# Mutating a minibinder against a SET domain-containing protein

Target, from Candidatus Kentron sp. LFY: MLPKTRIKIHTKPGIGKAVFAIVEVHTREKVIESRPIKTVPCPNRYSLELNGNHIIIDEPGMLVNHSCDPNCVIVPNAYGAFDFIACRKIQKDEEITFDYESNESEITAFSNCYCGAKNCRKTMNKNR

Starting binder, 63 residues: QKLNFKEEILFPLDLAKKMKSSKKEKEEYVKYMKKYLEAVLGRKMSKKQEKEFQKLVKEFLKQ

Modelled complex:
């Protein structure tokens, strides 16, 4: 059974839309259960890779931003998209994030990272 | 913080049980199981933890 709505969408200055917790979330709790809205032939700034395909997921999952020290991980779900699972405690009003490089070998959304994490990679795309 | 590594391994496996998946799709899911575990640990798995994880992965891929 899915939890009731636990997130909200707000605009972050300089970033655009972002997803935030409206209640405290504990480790292992599902924060977002996404659905695919379409498959695209090539990766783009909004796509995720799953089983050799590139998909676009619905909101709010589509709006979740990157962090090199994220509070969520994504895992494949039964709907052909991803669940967002808390990998640590998330405070009320904390931004929901995942590491985009956990899904793709090459990130197309942006090339530089400003997440502010202590372990921030600063430049997106591994294998450089 | 007090982590039970066995409980942390079992959680992503329980999520995967509901999926009707080919072997290739299960192998894809295993990549995310590992990422989840390392995120929760805050570091890479030890050799002992990796061995335990791979044993459970082998069981999962046989299903």
């Amino acid at each position: 059974m899915l939890p009731k709505t636990r997130i909200k969408i707000h605009t972050k200055p300089g970033i655009g839309k972002a997803v935030f917790a409206i209640v405290e979330v504990h480790t292992r709790e599902k924060v977002i259960e996404s659905r695919p809205i379409k498959t695209v032939p090539c990766p783009n700034r909004y796509s995720l890779e799953l089983n050799g395909n590139h998909i676009i997921i619905d909101e709010p999952g589509m709006l979740v931003n990157h962090s090199c020290d994220p509070n969520c991980v994504i895992v494949p779900n039964a709907y052909g998209a991803f669940d967002f699972i808390a990998c640590r405690k998330i405070q009320k009003d904390e931004e929901i994030t995942f590491d985009y490089e956990s899904n793709e070998s090459e990130i197309t959304a942006f090339s530089n990272c400003y997440c502010g994490a202590k372990n921030c990679r600063k430049t997106m795309n591994k294998n450089r | 913080q007090k982590l039970n590594f066995k409980e942390e391994i079992l959680f992503p496996l329980d999520l995967a049980k509901k999926m009707k998946s080919s072997k290739k799709e299960k192998e894809e899911y295993v990549k995310y199981m590992k990422k989840y575990l390392e995120a929760v640990l805050g570091r890479k798995m030890s050799k002992k933890q990796e061995k335990e994880f791979q044993k459970l992965v082998k069981e999962f891929l046989k299903q």

The site centers on the target's largely nonpolar strand residues V73, I74, V75, P76, F82 and I85, with C87 and polar residues such as R28, N77, D83, S102 and N103 around them. Two binder helices meet this surface. All structures and binding effects described here are computed, and none is measured.

Each variant is built on the current lead, initially the starting binder, and compared with it. Mutations always refer to the binder.

## Variant 1: E8I, E28Q, Y32F

E8 forms a salt bridge with target R28, and E28 grazes target E49, L50 and N51. Y32 rests against target I74, V75, P76 and F82 and hydrogen-bonds to N103.

The variant ranks worse, with no reliable pose. Losing E8's charge or Y32's hydroxyl could explain this, but the mutations cannot be separated.

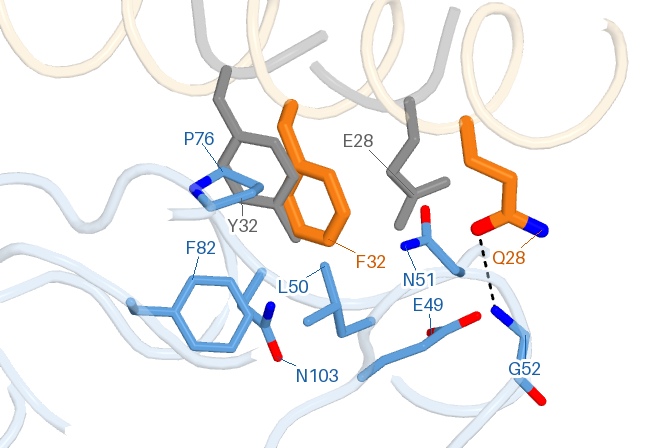
Y32F and E28Q near target E49, L50, N51, P76, F82 and N103, with old side chains gray, new ones orange and target residues blue. Only one of the repeated predictions is pictured each time, with dashes for its possible hydrogen bonds; the description keeps to bonds found in a majority of the models.

## Variant 2: Y36K

Y36, on the second helix, lies against target V73.

Lysine here is computed to be unfavorable, and the binder's placement becomes uncertain. A flexible, charged side chain probably covers this nonpolar spot less well than a ring.

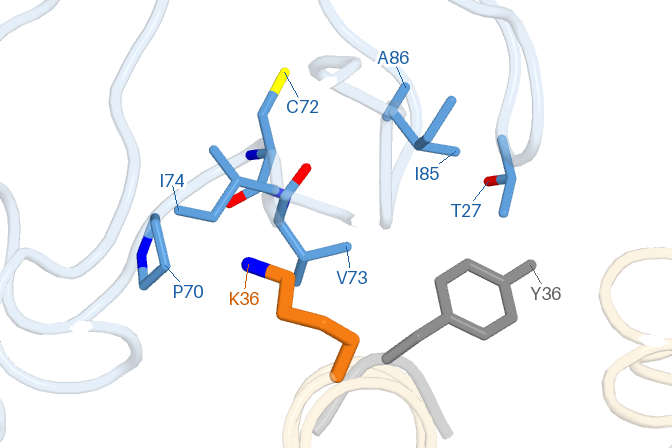
Y36K overlaid on the earlier pose, near target V73, I74 and I85.

## Variant 3: L15M, E28R, K35E

L15 has no persistent target contact, E28 skims target E49, L50 and N51, and K35 leans on target S102.

This combination ranks worse and yields no trustworthy complex. Either charge reversal might be responsible, though neither is tested alone.

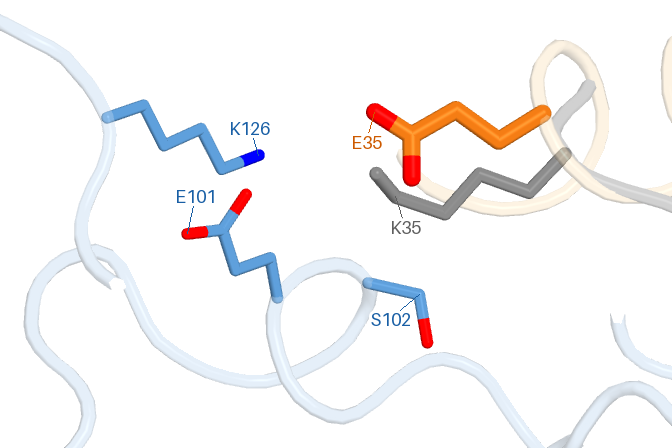
K35E overlaid on the earlier pose, near target E101, S102 and K126.

## Variant 4: L15R, A16G

Neither L15 nor A16, both on the first helix, engages the target steadily.

The pair is computed to be favorable and becomes the current lead. R15 packs against target V75, hydrogen-bonds to the P76 backbone and forms a salt bridge with D83. Arginine suits such a mixed surface, having a nonpolar stem and a charged tip. It is the likelier contributor, since G16 stays out of contact, but the two are not separated.

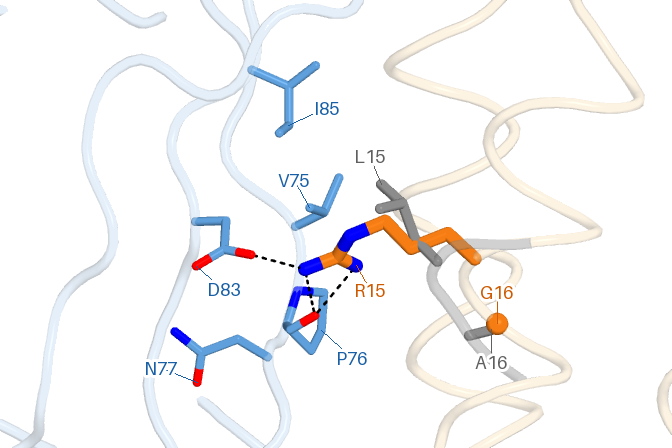
L15R and A16G beside target V75, P76 and D83.

## Variant 5: K2N, P12I, M19Q

K2 and P12 make no lasting target contact, while M19 sits against target P76 and N77.

The variant ranks far better, and all three mutations carry forward. I12 reaches target V75, and Q19 hydrogen-bonds to the P76 backbone while touching N77 and A78. N2 remains uninvolved, and binder Y36 gains contact with target I85. Removing a proline may also steady the first helix, although credit belongs to the set.

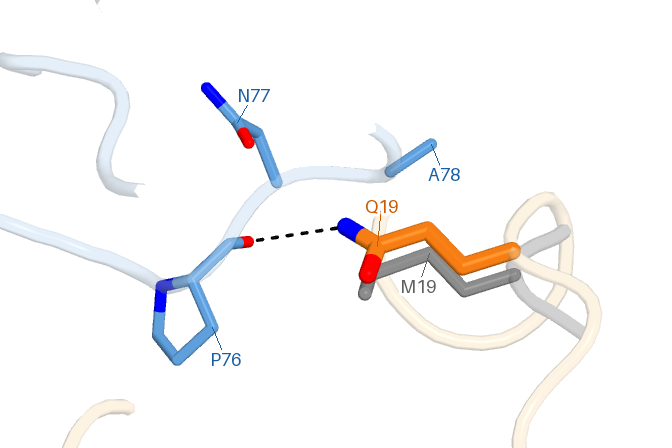
M19Q beside target P76, N77 and A78.

## Variant 6: R15H, Y36R

R15 engages target V75, P76 and D83, and Y36 covers target V73 and I85.

The result is computed to be strongly unfavorable, with no dependable pose. Histidine is shorter than arginine and mostly neutral, so it may fail to pair with D83. Arginine at 36 brings charge to a nonpolar patch, as lysine does in variant 2. Either or both could matter.

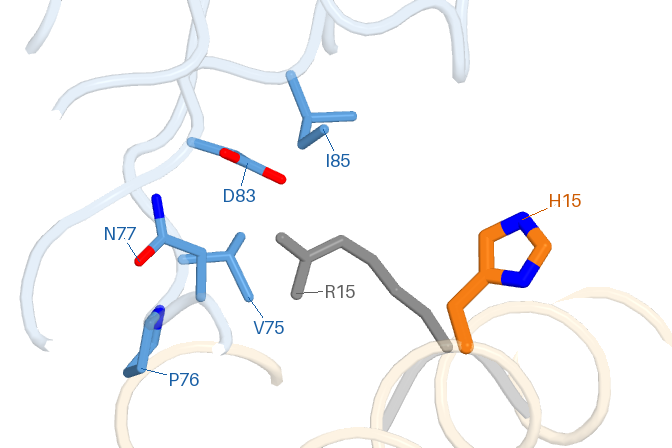
R15H overlaid on the earlier pose, near target V75, P76 and D83.

## Variant 7: E8D

E8 pairs with target R28, and aspartate offers the same charge on a shorter side chain.

This variant ranks better and takes over as the current lead. D8 keeps the salt bridge, while binder Y36 gains a hydrogen bond to the target's A86 backbone and contact with C87. The shorter link may let the binder settle more snugly.

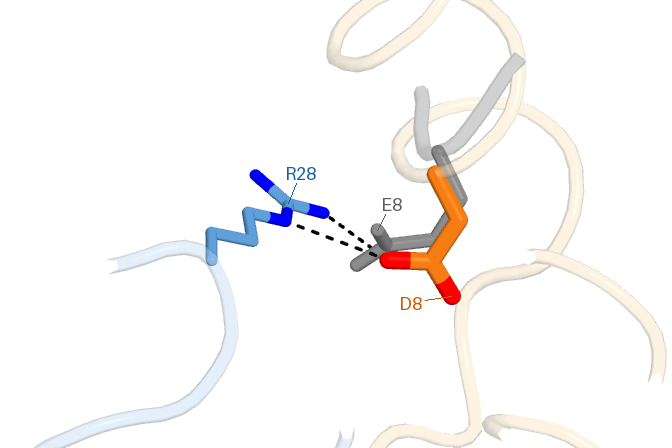
E8D beside target R28.

## Variant 8: K24H, A39I

K24 has no stable partner on the target, whereas A39 sits against target C87.

Together the mutations rank far worse, leaving the binding mode unresolved. A bulky, branched isoleucine may not fit where alanine does, though an effect of H24 cannot be excluded.

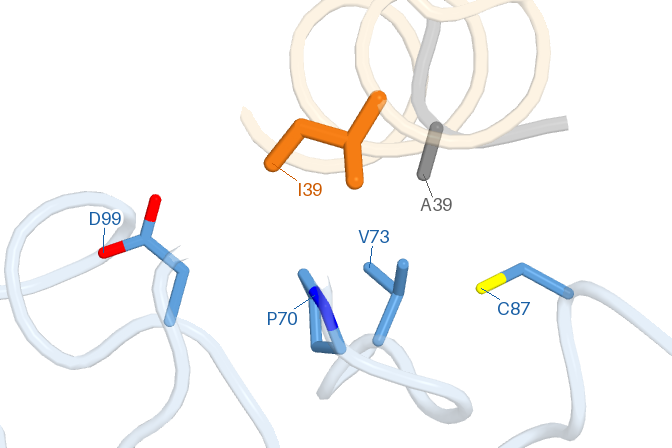
A39I overlaid on the earlier pose, near target P70, V73 and C87.

## Variant 9: Y29F

Y29 lies over target V75 and P76, and phenylalanine removes only its hydroxyl.

The mutation is computed to be strongly unfavorable, and no convincing pose emerges. The hydroxyl appears to matter, but Y29's nonpolar contacts do not explain why.

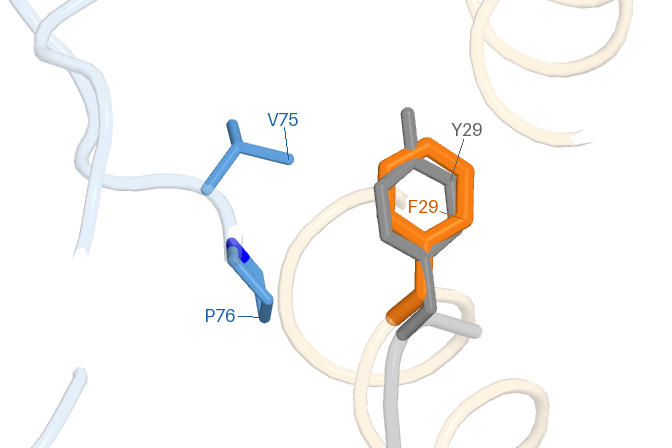
Y29F overlaid on the earlier pose, near target V75 and P76.

## Variant 10: K35R

K35 touches target S102 and hydrogen-bonds to its backbone.

Arginine ranks about the same and is not retained. It reproduces these interactions, suggesting that either long, basic side chain serves here.

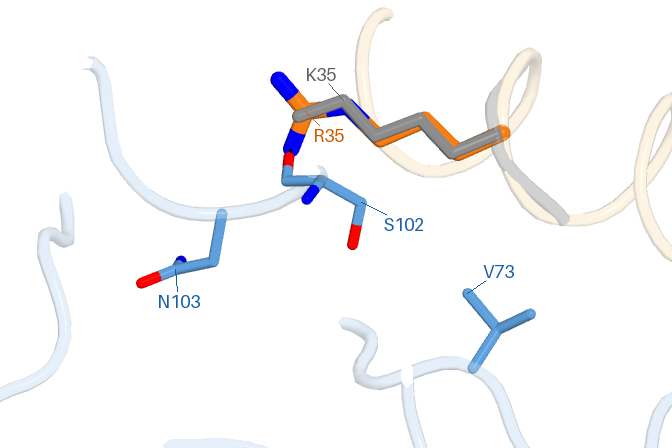
K35R near target S102 and N103.

## Variant 11: Q19L, K20R, Y32K

Q19 hydrogen-bonds to the target's P76 backbone and touches N77, while K20 has no regular contact. Y32 covers target I74, V75, P76 and F82 and hydrogen-bonds to N103 and the E49 backbone.

The variant ranks far worse and cannot be placed with confidence. Leucine lacks glutamine's hydrogen-bonding amide, and lysine lacks tyrosine's broad ring. Both losses are plausible causes, and neither is isolated.

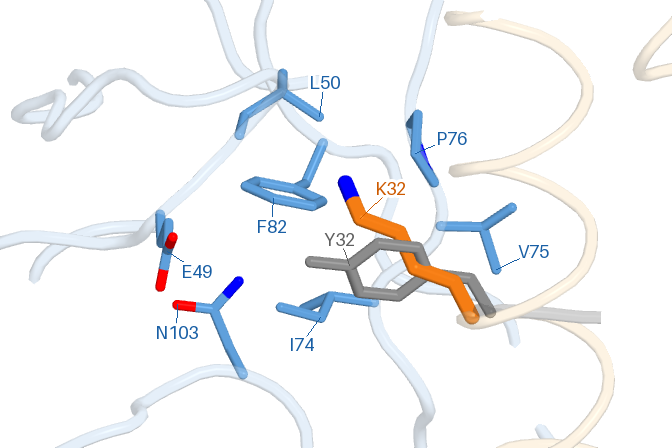
Y32K overlaid on the earlier pose, near target I74, V75, P76, F82 and N103.

## Variant 12: M33A

M33, on the second helix, makes no sustained target contact.

Alanine is computed to be favorable, giving a new current lead. A33 does not engage the target either, so contacts leave the gain unexplained. Alanine's preference for helices, or altered packing within the binder, might contribute.

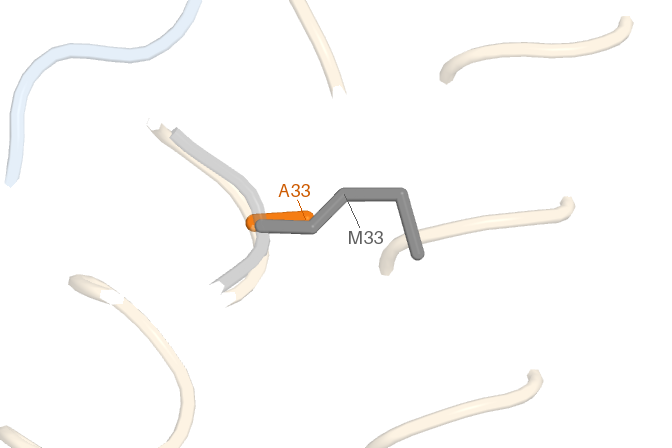
M33A, with no target residue close enough to be drawn.

## Variant 13: S21L

S21 lies in the loop between the first two helices, clear of the target.

Leucine ranks worse. It too stays off the target, so any explanation is indirect: serine may suit the turn better.

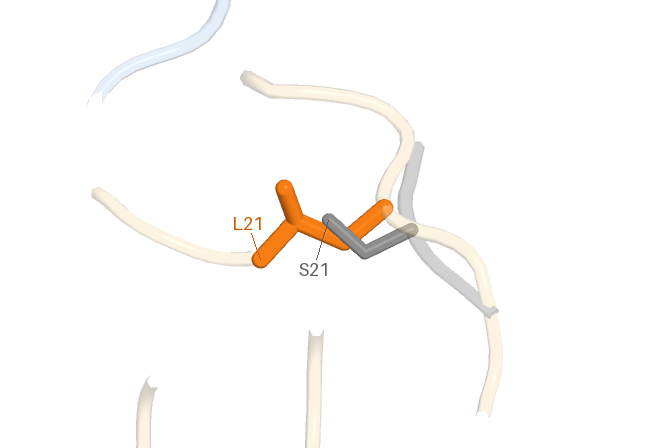
S21L, with no target residue near enough to show.

## Variant 14: S21L, Y36F

S21 has no target partner. Y36 now covers target V73, I85 and C87 and hydrogen-bonds to the R28 and A86 backbones.

The pair is computed to be roughly neutral, and the current lead stays. L21 remains out of contact. F36 loses the hydrogen bonds but packs against target R28, V73 and I85, and binder R15 also reaches I85. Since S21L alone ranks worse, phenylalanine seems to offset its cost, suggesting that the ring matters more here than the hydroxyl.

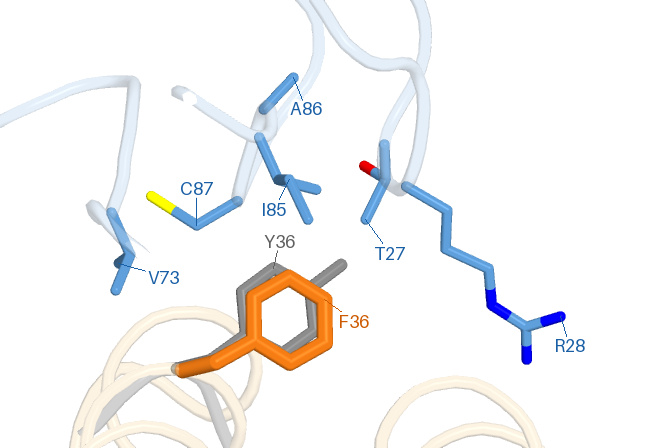
Y36F among target R28, V73, I85, A86 and C87.

## Variant 15: L3P, Y36F, L37I

L3 and L37 have no consistent target contacts, while Y36 has the packing and backbone hydrogen bonds just described.

This set ranks worse. F36 touches target R28, V73, I85 and C87, and P3 and I37 stay uninvolved. Binder R15 and Q19 lose their hydrogen bonds to target P76, and F11 leaves target I85. Instead, Q19 bonds to the target's A78 backbone and binder K24 to that of N51. The first helix seems to shift, perhaps because of L3P or L37I, given that F36 is tolerated in variant 14.

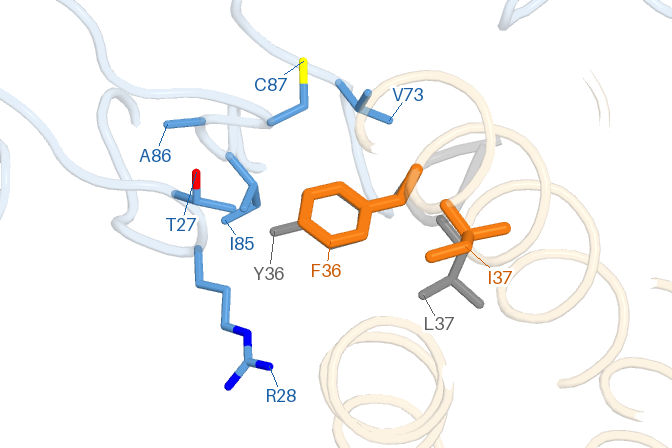
Y36F and L37I near target R28, V73, I85 and C87.

## Variant 16: D8E, I12L, R15L

D8 pairs with target R28, I12 touches target V75, and R15 engages target V75, P76 and D83.

The combination is computed to be strongly unfavorable. E8 keeps the salt bridge and binder Y36 adds packing against target A86, but L12 loses V75, and L15 only brushes V75 and I85. Losing R15's polar interactions probably contributes, alongside the changes at 8 and 12.

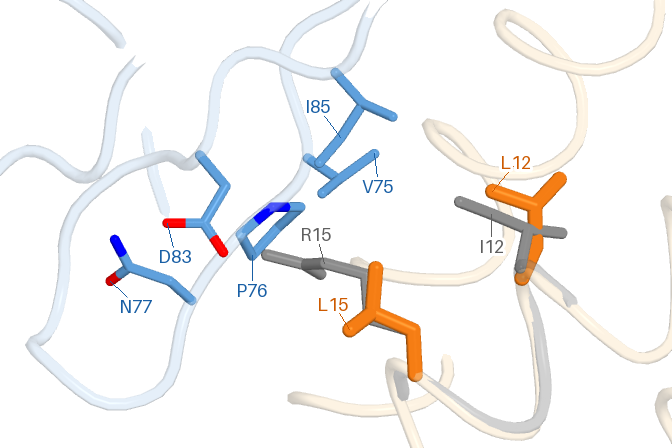
R15L and I12L near target V75, P76, D83 and I85.

## The resulting design

Variant 12 is the best overall, ranking far better than the start, with a confidently predicted interface. It carries K2N, E8D, P12I, L15R, A16G, M19Q and M33A.

Final sequence: QNLNFKEDILFILDRGKKQKSSKKEKEEYVKYAKKYLEAVLGRKMSKKQEKEFQKLVKEFLKQ

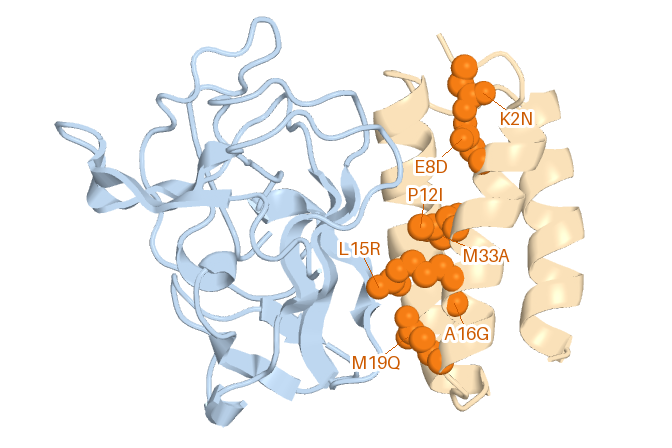
The final complex, with the target pale blue, the binder pale orange and side chains that differ from the start as orange spheres.

## What the predictions favor

On the first helix, the predictions favor an acid at 8, preferably aspartate, facing target R28, with F11 against I85 and I12 against V75. Arginine at 15 reaches target D83, and both it and glutamine at 19 hydrogen-bond to the P76 backbone. Support for positions 12, 15 and 19 comes from combined mutations.

On the second helix, they favor tyrosines at 29 and 32 over target V75 and P76, and an aromatic ring at 36 over V73 and I85. Lysine or arginine at 35 suits target S102, while the small A39 and V40 meet C87.

The predictions argue against lysine at 36, phenylalanine at 29 and leucine at 21 on its own. With less certainty, they also disfavor arginine at 36, bulk at 39, and giving up R15 or Y32.